A minibinder against thymidylate kinase from an Acidobacteriaceae bacterium

The binder covers a mostly helical surface of thymidylate kinase, formed by a helix near the start of the chain, another near its end and the adjoining loops. The middle of this patch is largely nonpolar, with charged side chains around the rim. All structures and binding effects described here are computed, and none is an experimental measurement.

Target sequence: MTEAARPASPPRGLFISFEGTEGCGKTTQMRLLVDGLRRCGFAVTSNQEPGATSIGRQIRRLLLDPAHQEMSAMTELLLMFASRAQAASEIILPALARGDVVVSDRFTDSTLAYQGAGRGLGFDTVLKAHRIAVGSLYPHLTLCIAVDVETGLNRAHHRNQTTHLPVTETRLDQQSLEFHLRVSAGYQKIAQLEPSRFRMVNGEGDIVSVGERVWAEVNPLLCKTYDTQNTNR

Starting binder, 76 residues: SLPVRKADTFFRLLRPKSELEKIRGKSKKERRRQAENIIRRLKEEFSDIDLSGFNFEGLADGEELDPDEFLSYVKN

Here is the predicted structure of the unmutated complex.
């Protein structure tokens, strides 16, 4: 059976996601891209996973509270997709229909990397749940900010100590180095499977240098989406 | 489109603090040469818009160009 999305018109907007292991600088790069696009006249809708909606924020508390160590891998996966289904219906699809640039802090590639590879559930299981929860919705472009895993974990540990991040949101950060290495390998696997959509961006260097690498990936697709009589092709 | 042209100009030329910091950290002669290069690239990118009325003096003196001021100017 072919995908049902073929009968429907594609959304007009551009869907970009940011990915990466902890401490990779993803949030900073996303903020700089979003702010810059808005200053240049684009309508930009931000999303974050999990937790972008009122319902999603409650799901986020369940997922990220370190007190919930007993949570099974399958429960974790299904809660991620529950949050994602709500964000897709409430935020992402309407914004794309308006022609917005949608920029998401994580999406299904995170679930492939963390639950599929990190927890060992496998990509096939994650992709089946994706189809149920959000159908054929995928980013047009994913930017995975790549840093050395140990370096990123050290940055995340320092941030948690110096910024007083809520202790209720650190459960995934607290996983072993071995878990995070599996996550990183999961991202590399996605890059091998979908190299045109999922782009590894070298996250080493200063914020400006990484931002230039991000822009190099975004610019061609922005032009294709908004400069070819416009968006809906 | 103008928003796409503005975004590319912003992310390549106007936002990178290192391009403006390179100007500030150089000799007076080198600063002027690099500012002229940036101004030339802006004029090339927006060759269909008359930029002669925009004041580039701050950039030539090694001061930071206000991206919003330039982006607003090319709107008209």

The binder's first helix makes most of the starting interface. Its Phe11 lies against target Leu33, Gly36, Leu37 and Trp215, and its Phe10 against Gly36, Arg39 and Cys40. Binder Asp8 hydrogen bonds to target Trp215 and Asn219, and binder Asp68, on the fourth helix, forms a salt bridge with target Arg39. Each candidate mutates the template, meaning the best binder so far, and is compared with it.

Predicted binding after S1K, F11L and R15D is much weaker. In the template, Ser1 hydrogen bonds to target Asp227, Phe11 occupies the nonpolar middle, and Arg15 grazes target Leu32, Gly211 and Glu212. The candidate cannot be placed reliably, so its contacts are unknown. Leucine offers less surface than phenylalanine, and aspartate could repel Glu212, but no mutation can be singled out.

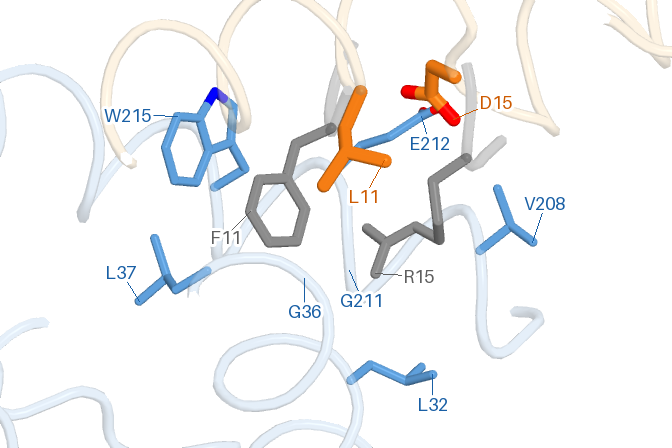
F11L and R15D, laid onto the template's pose near target Leu32, Leu37, Glu212 and Trp215, with old side chains gray, new ones orange and target residues blue. Only one of the repeated predictions is pictured each time, with dashes for its possible hydrogen bonds; the text goes by what most predictions agree on, which may be fewer bonds.

For the K6Y variant, the modelled interface binds worse. Binder Lys6 rests against target Cys40, whereas the tyrosine candidate has no dependable pose. A rigid ring may fit this spot less easily than the flexible stem of lysine.

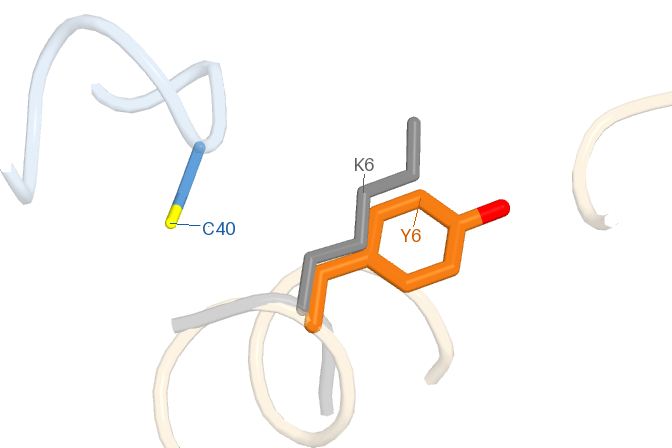
K6Y beside target Cys40.

The P3A variant is predicted to engage the target about as strongly as the template does. Proline and alanine both sit against target Phe42, which suggests that a small nonpolar side chain is enough here. The template keeps Pro3.

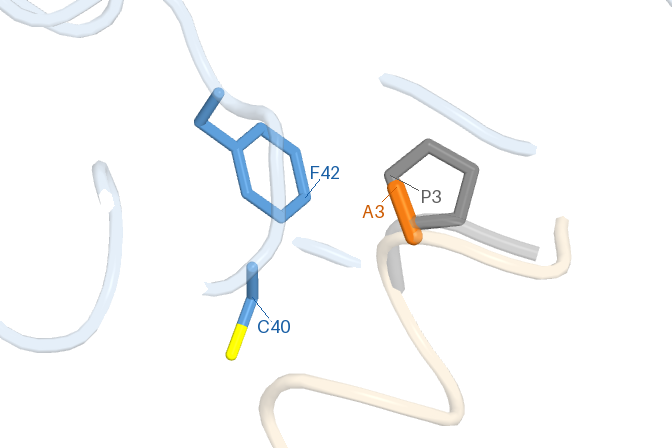
P3A with target Cys40 and Phe42.

L71M impairs predicted binding. Leu71, on the binder's fourth helix, only brushes target Arg39 and Cys40, and the methionine candidate yields no trustworthy placement. So light a contact explains little; perhaps branched leucine helps hold the binder's own helices in position.

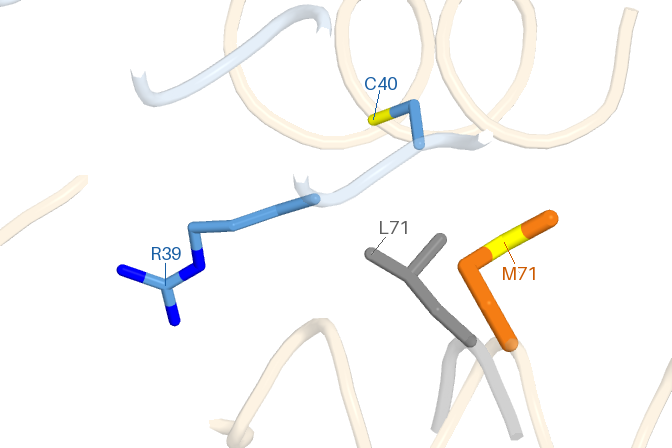
L71M, laid onto the template's pose, near target Arg39 and Cys40.

With F10M in place, computed binding is far weaker than for the template. Binder Phe10 covers target Gly36, Arg39 and Cys40, and with methionine the model no longer settles on a pose. Glycine leaves an open spot on a helix surface, and a flat ring probably covers it better than a narrow, flexible chain.

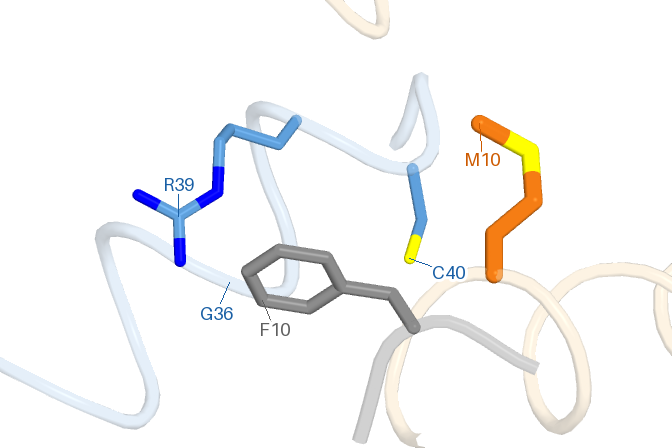
F10M against target Gly36, Arg39 and Cys40.

The variant carrying P3A, T9V and K26L is expected to bind more avidly than the template. Ala3 keeps the contact with target Phe42, while neither position 9 in the first helix nor position 26 in a loop touches the target steadily, before or after. New contacts appear elsewhere: binder Arg12 with target Trp215, Pro16 with Val208, and a salt bridge from Arg24 to Asp206. P3A alone was neutral, so the other mutations, or the combination, may act through the binder's shape. This candidate becomes the template.

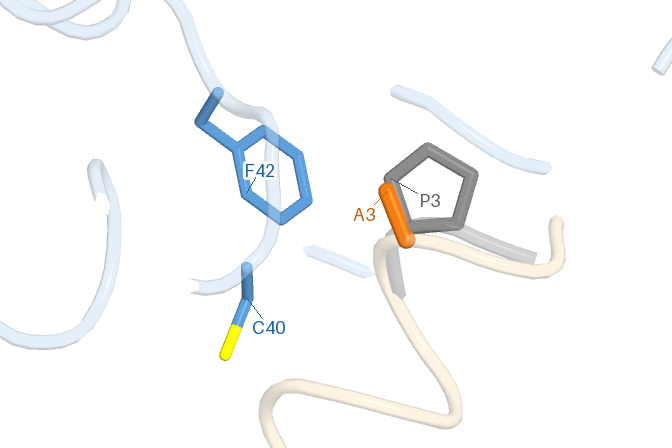
P3A with target Cys40 and Phe42.

Binding after K29E, E44K and A60L is predicted to be weaker. These positions, in the binder's second and third helices, have no lasting target contact in either form, yet the salt bridge from binder Arg24 to target Asp206 disappears. Two charge reversals and a bulkier residue might disturb the fold, though the contacts do not identify a cause.

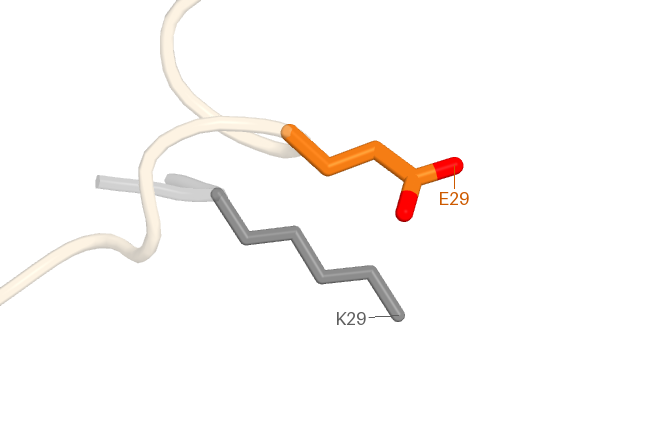
K29E, with no target residue close enough to draw.

For the P16Y variant, the computed interface binds far better. Pro16, in the binder's first helix, lies against target Val208 and Glu212, but Tyr16 makes no steady contact of its own. Instead, binder Phe11 and Leu14 gain contact with target Leu32, and binder Arg15 forms a salt bridge with Glu212. The Arg12 contact with target Trp215 and the Arg24 bridge to Asp206 are lost. Proline cannot donate a backbone hydrogen bond, so replacing it plausibly lets the helix settle more favorably along the target. This candidate is the new template.

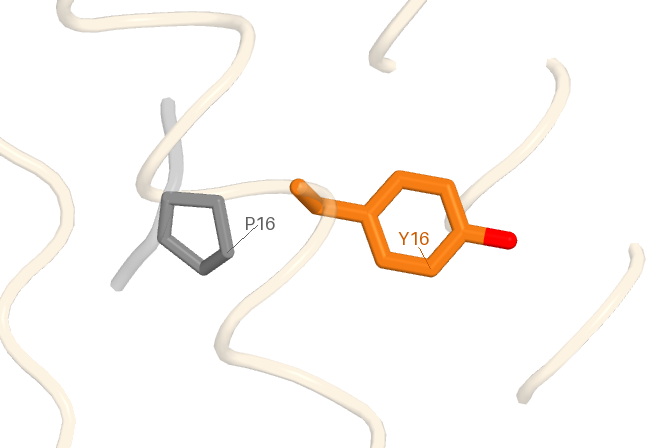
P16Y, with the old binder laid onto the new pose and no target residue close enough to draw.

The variant with S1R, A3W and R15Y engages the target much less strongly in the prediction. Arg1 hardly reaches target Asp227, to which Ser1 was hydrogen bonded. Trp3 adds contact with target Tyr226 alongside Phe42, but binder Val4 loses Phe42. Tyr15 rests on target Glu212 without a charge to pair with it, and binder Arg12 takes up a salt bridge there. The added aromatic surface seems not to repay the disrupted polar contacts, although the three effects cannot be separated.

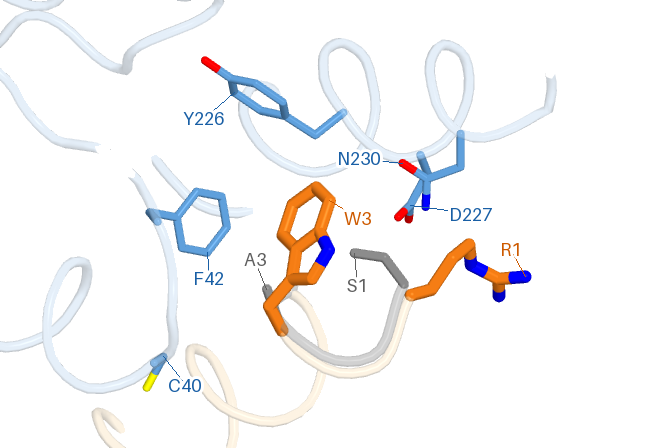
A3W and S1R with target Phe42, Tyr226 and Asp227.

L14M leaves predicted binding essentially unmoved. Binder Leu14 touches target Leu32, whereas methionine just skims Val208, and binder Phe11 also loses Leu32. Those Leu32 contacts therefore look dispensable, and may not be the main reason P16Y helps. Leu14 stays.

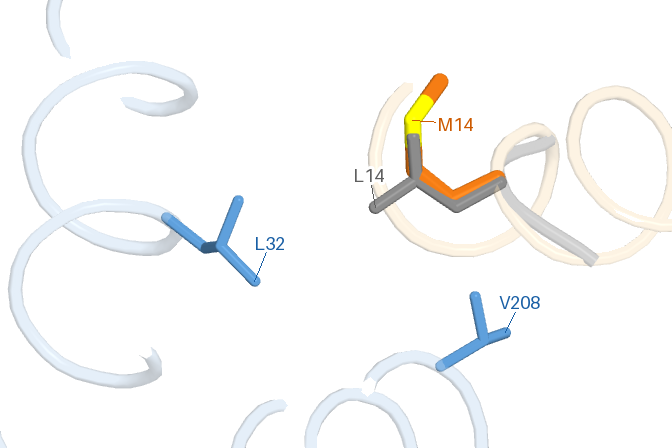
L14M with target Leu32 and Val208.

With L71F in place, modelled binding is weaker than for the template. Phenylalanine makes fuller contact with target Cys40 than leucine does, but binder Asp68 no longer packs against target Arg39. As methionine also fares worse, the position seems to favor leucine's particular shape over nonpolar bulk in general.

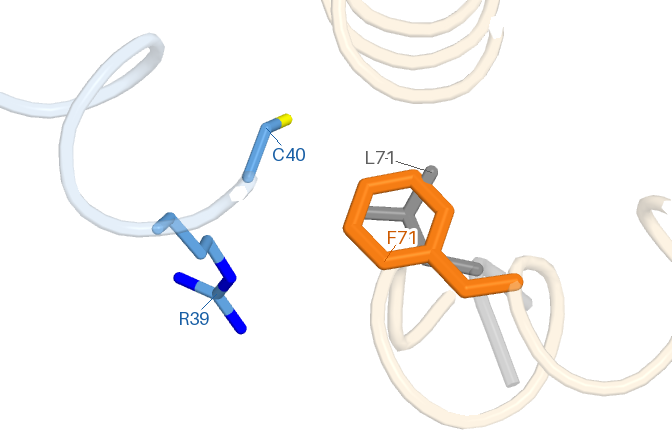
L71F near target Arg39 and Cys40.

The variant combining A7W, F10Y and K22D is expected to bind far less avidly. Ala7 sits against target Cys40 and Trp215, and tryptophan extends to Leu33, Gly36, Leu37 and Leu222 as well. Tyr10 keeps the contacts of Phe10 and adds a hydrogen bond to target Arg39, while Asp22 gives up the salt bridge from Lys22 to target Asp206. Binder Asp8 loses its hydrogen bonds to Trp215 and Asn219, and Ser1 loses one to Asp227. The large indole may wedge the helix out of position, but it is not tested alone.

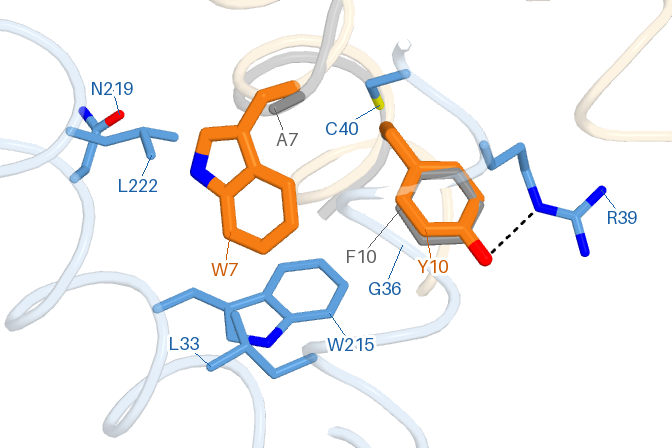
A7W and F10Y among target Gly36, Arg39, Cys40, Trp215 and Leu222.

Computed binding after S1N, F11Y and R15Y is much weaker. Asn1 retains only the backbone hydrogen bond to target Asp227. Tyr11 keeps target Leu33 and Trp215 and meets Gly211, but leaves Leu32, Gly36 and Leu37, possibly because its hydroxyl suits that nonpolar site poorly. Tyr15 cannot form the salt bridge to Glu212. Binder Val4 also parts from target Cys223 and Asp227, and Lys22 from Asp206. Any of the three mutations could contribute.

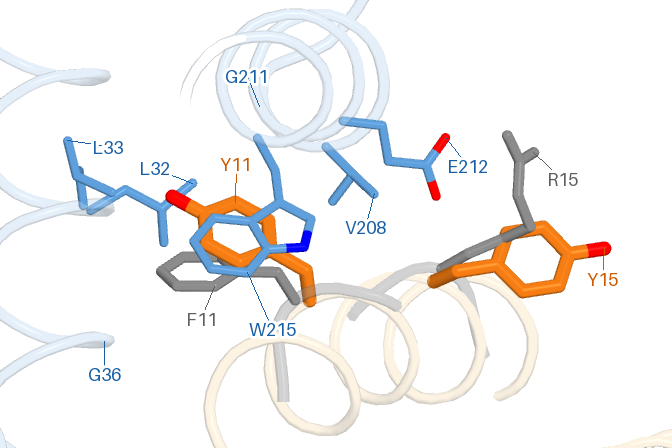
F11Y and R15Y with target Leu32, Leu33, Gly36, Glu212 and Trp215.

With A7S, L14I and D68N, the predicted interface binds about the same. Ser7, nearly as small as alanine, still fits against target Cys40 and Trp215. Ile14 lies on target Val208 instead of Leu32, and Asn68 replaces the salt bridge to Arg39 with a hydrogen bond. Binder Val4 loses target Phe42, and Phe11 loses Leu32. These conservative swaps appear tolerable together, but are not carried forward.

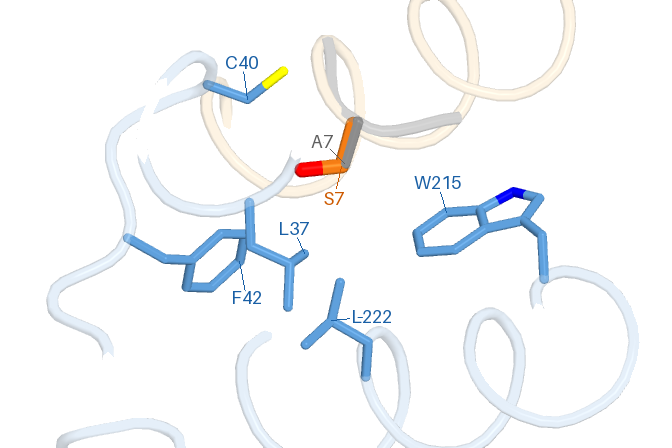
A7S with target Leu37, Cys40 and Trp215.

The E36R variant engages the target about as strongly as the template in the model. This second-helix position has no steady target contact with either side chain, which probably explains why reversing its charge matters so little. Glu36 stays in the binder.

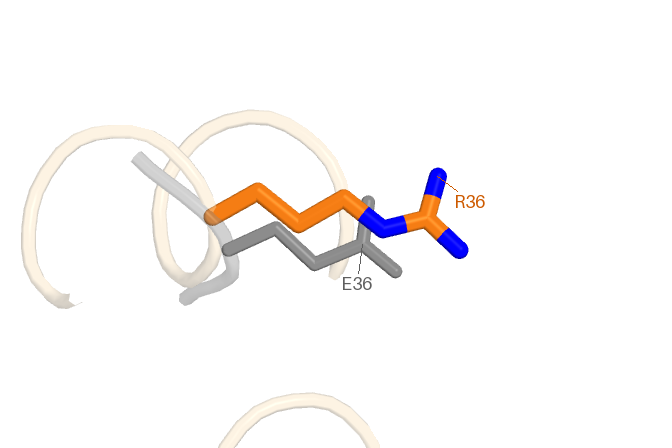
E36R, with no target residue close enough to draw.

K22N makes no real difference to predicted binding. Asparagine loses the salt bridge from binder Lys22 to target Asp206 and makes no lasting contact in its place. Ion pairs at the rim compete with water and often add little. The template keeps Lys22.

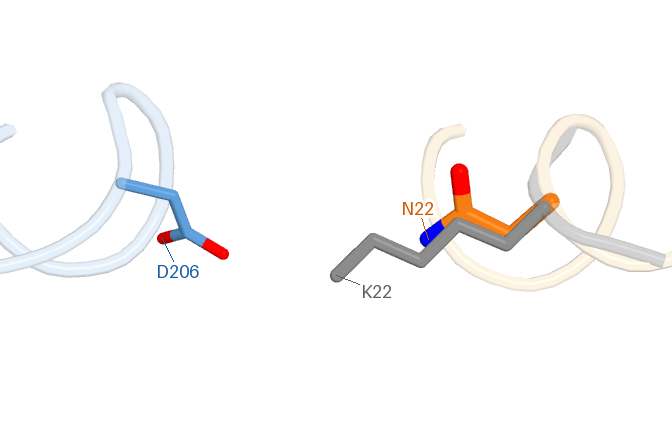
K22N near target Asp206.

The best design overall is the P16Y candidate, which also carries P3A, T9V and K26L. Its interface is modelled with confidence, and it is predicted to bind far better than the start.

Final binder: SLAVRKADVFFRLLRYKSELEKIRGLSKKERRRQAENIIRRLKEEFSDIDLSGFNFEGLADGEELDPDEFLSYVKN

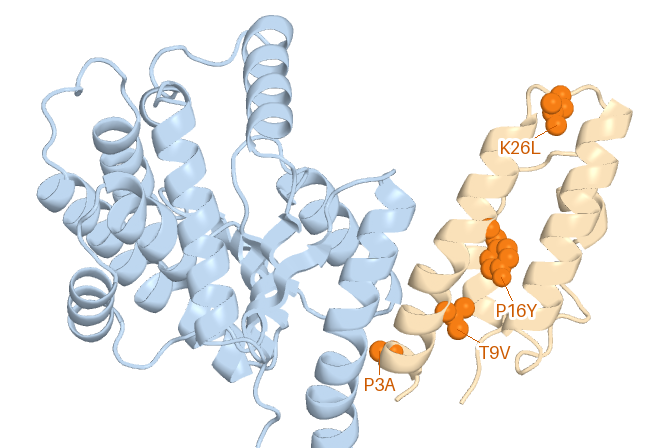
The final complex, with the target pale blue, the binder pale orange and side chains that differ from the start as orange spheres.

On this target, the predictions favor a binder helix that lays aromatic rings over the nonpolar middle: Phe10 on target Gly36, Arg39 and Cys40, and Phe11 among Leu32, Leu33, Gly36, Leu37 and Trp215. They favor a small residue at binder position 7, and retaining the hydrogen bonds from Ser1 to target Asp227 and from Asp8 to Trp215 and Asn219, along with the salt bridge from Arg15 to Glu212. The support for positions 1, 7, 11 and 15 comes only from combined mutations, and Asp8 is never mutated.

Binder Lys6 and Leu71 are best kept, and tyrosine is strongly preferred to proline at position 16, apparently for its effect on the helix. Position 3 accepts proline or alanine, position 14 accepts several aliphatic side chains, and the rim salt bridges from positions 22 and 68 appear optional. The models argue against methionine at position 10 and against adding bulk around target Cys40, where extra contact comes with weaker predicted binding.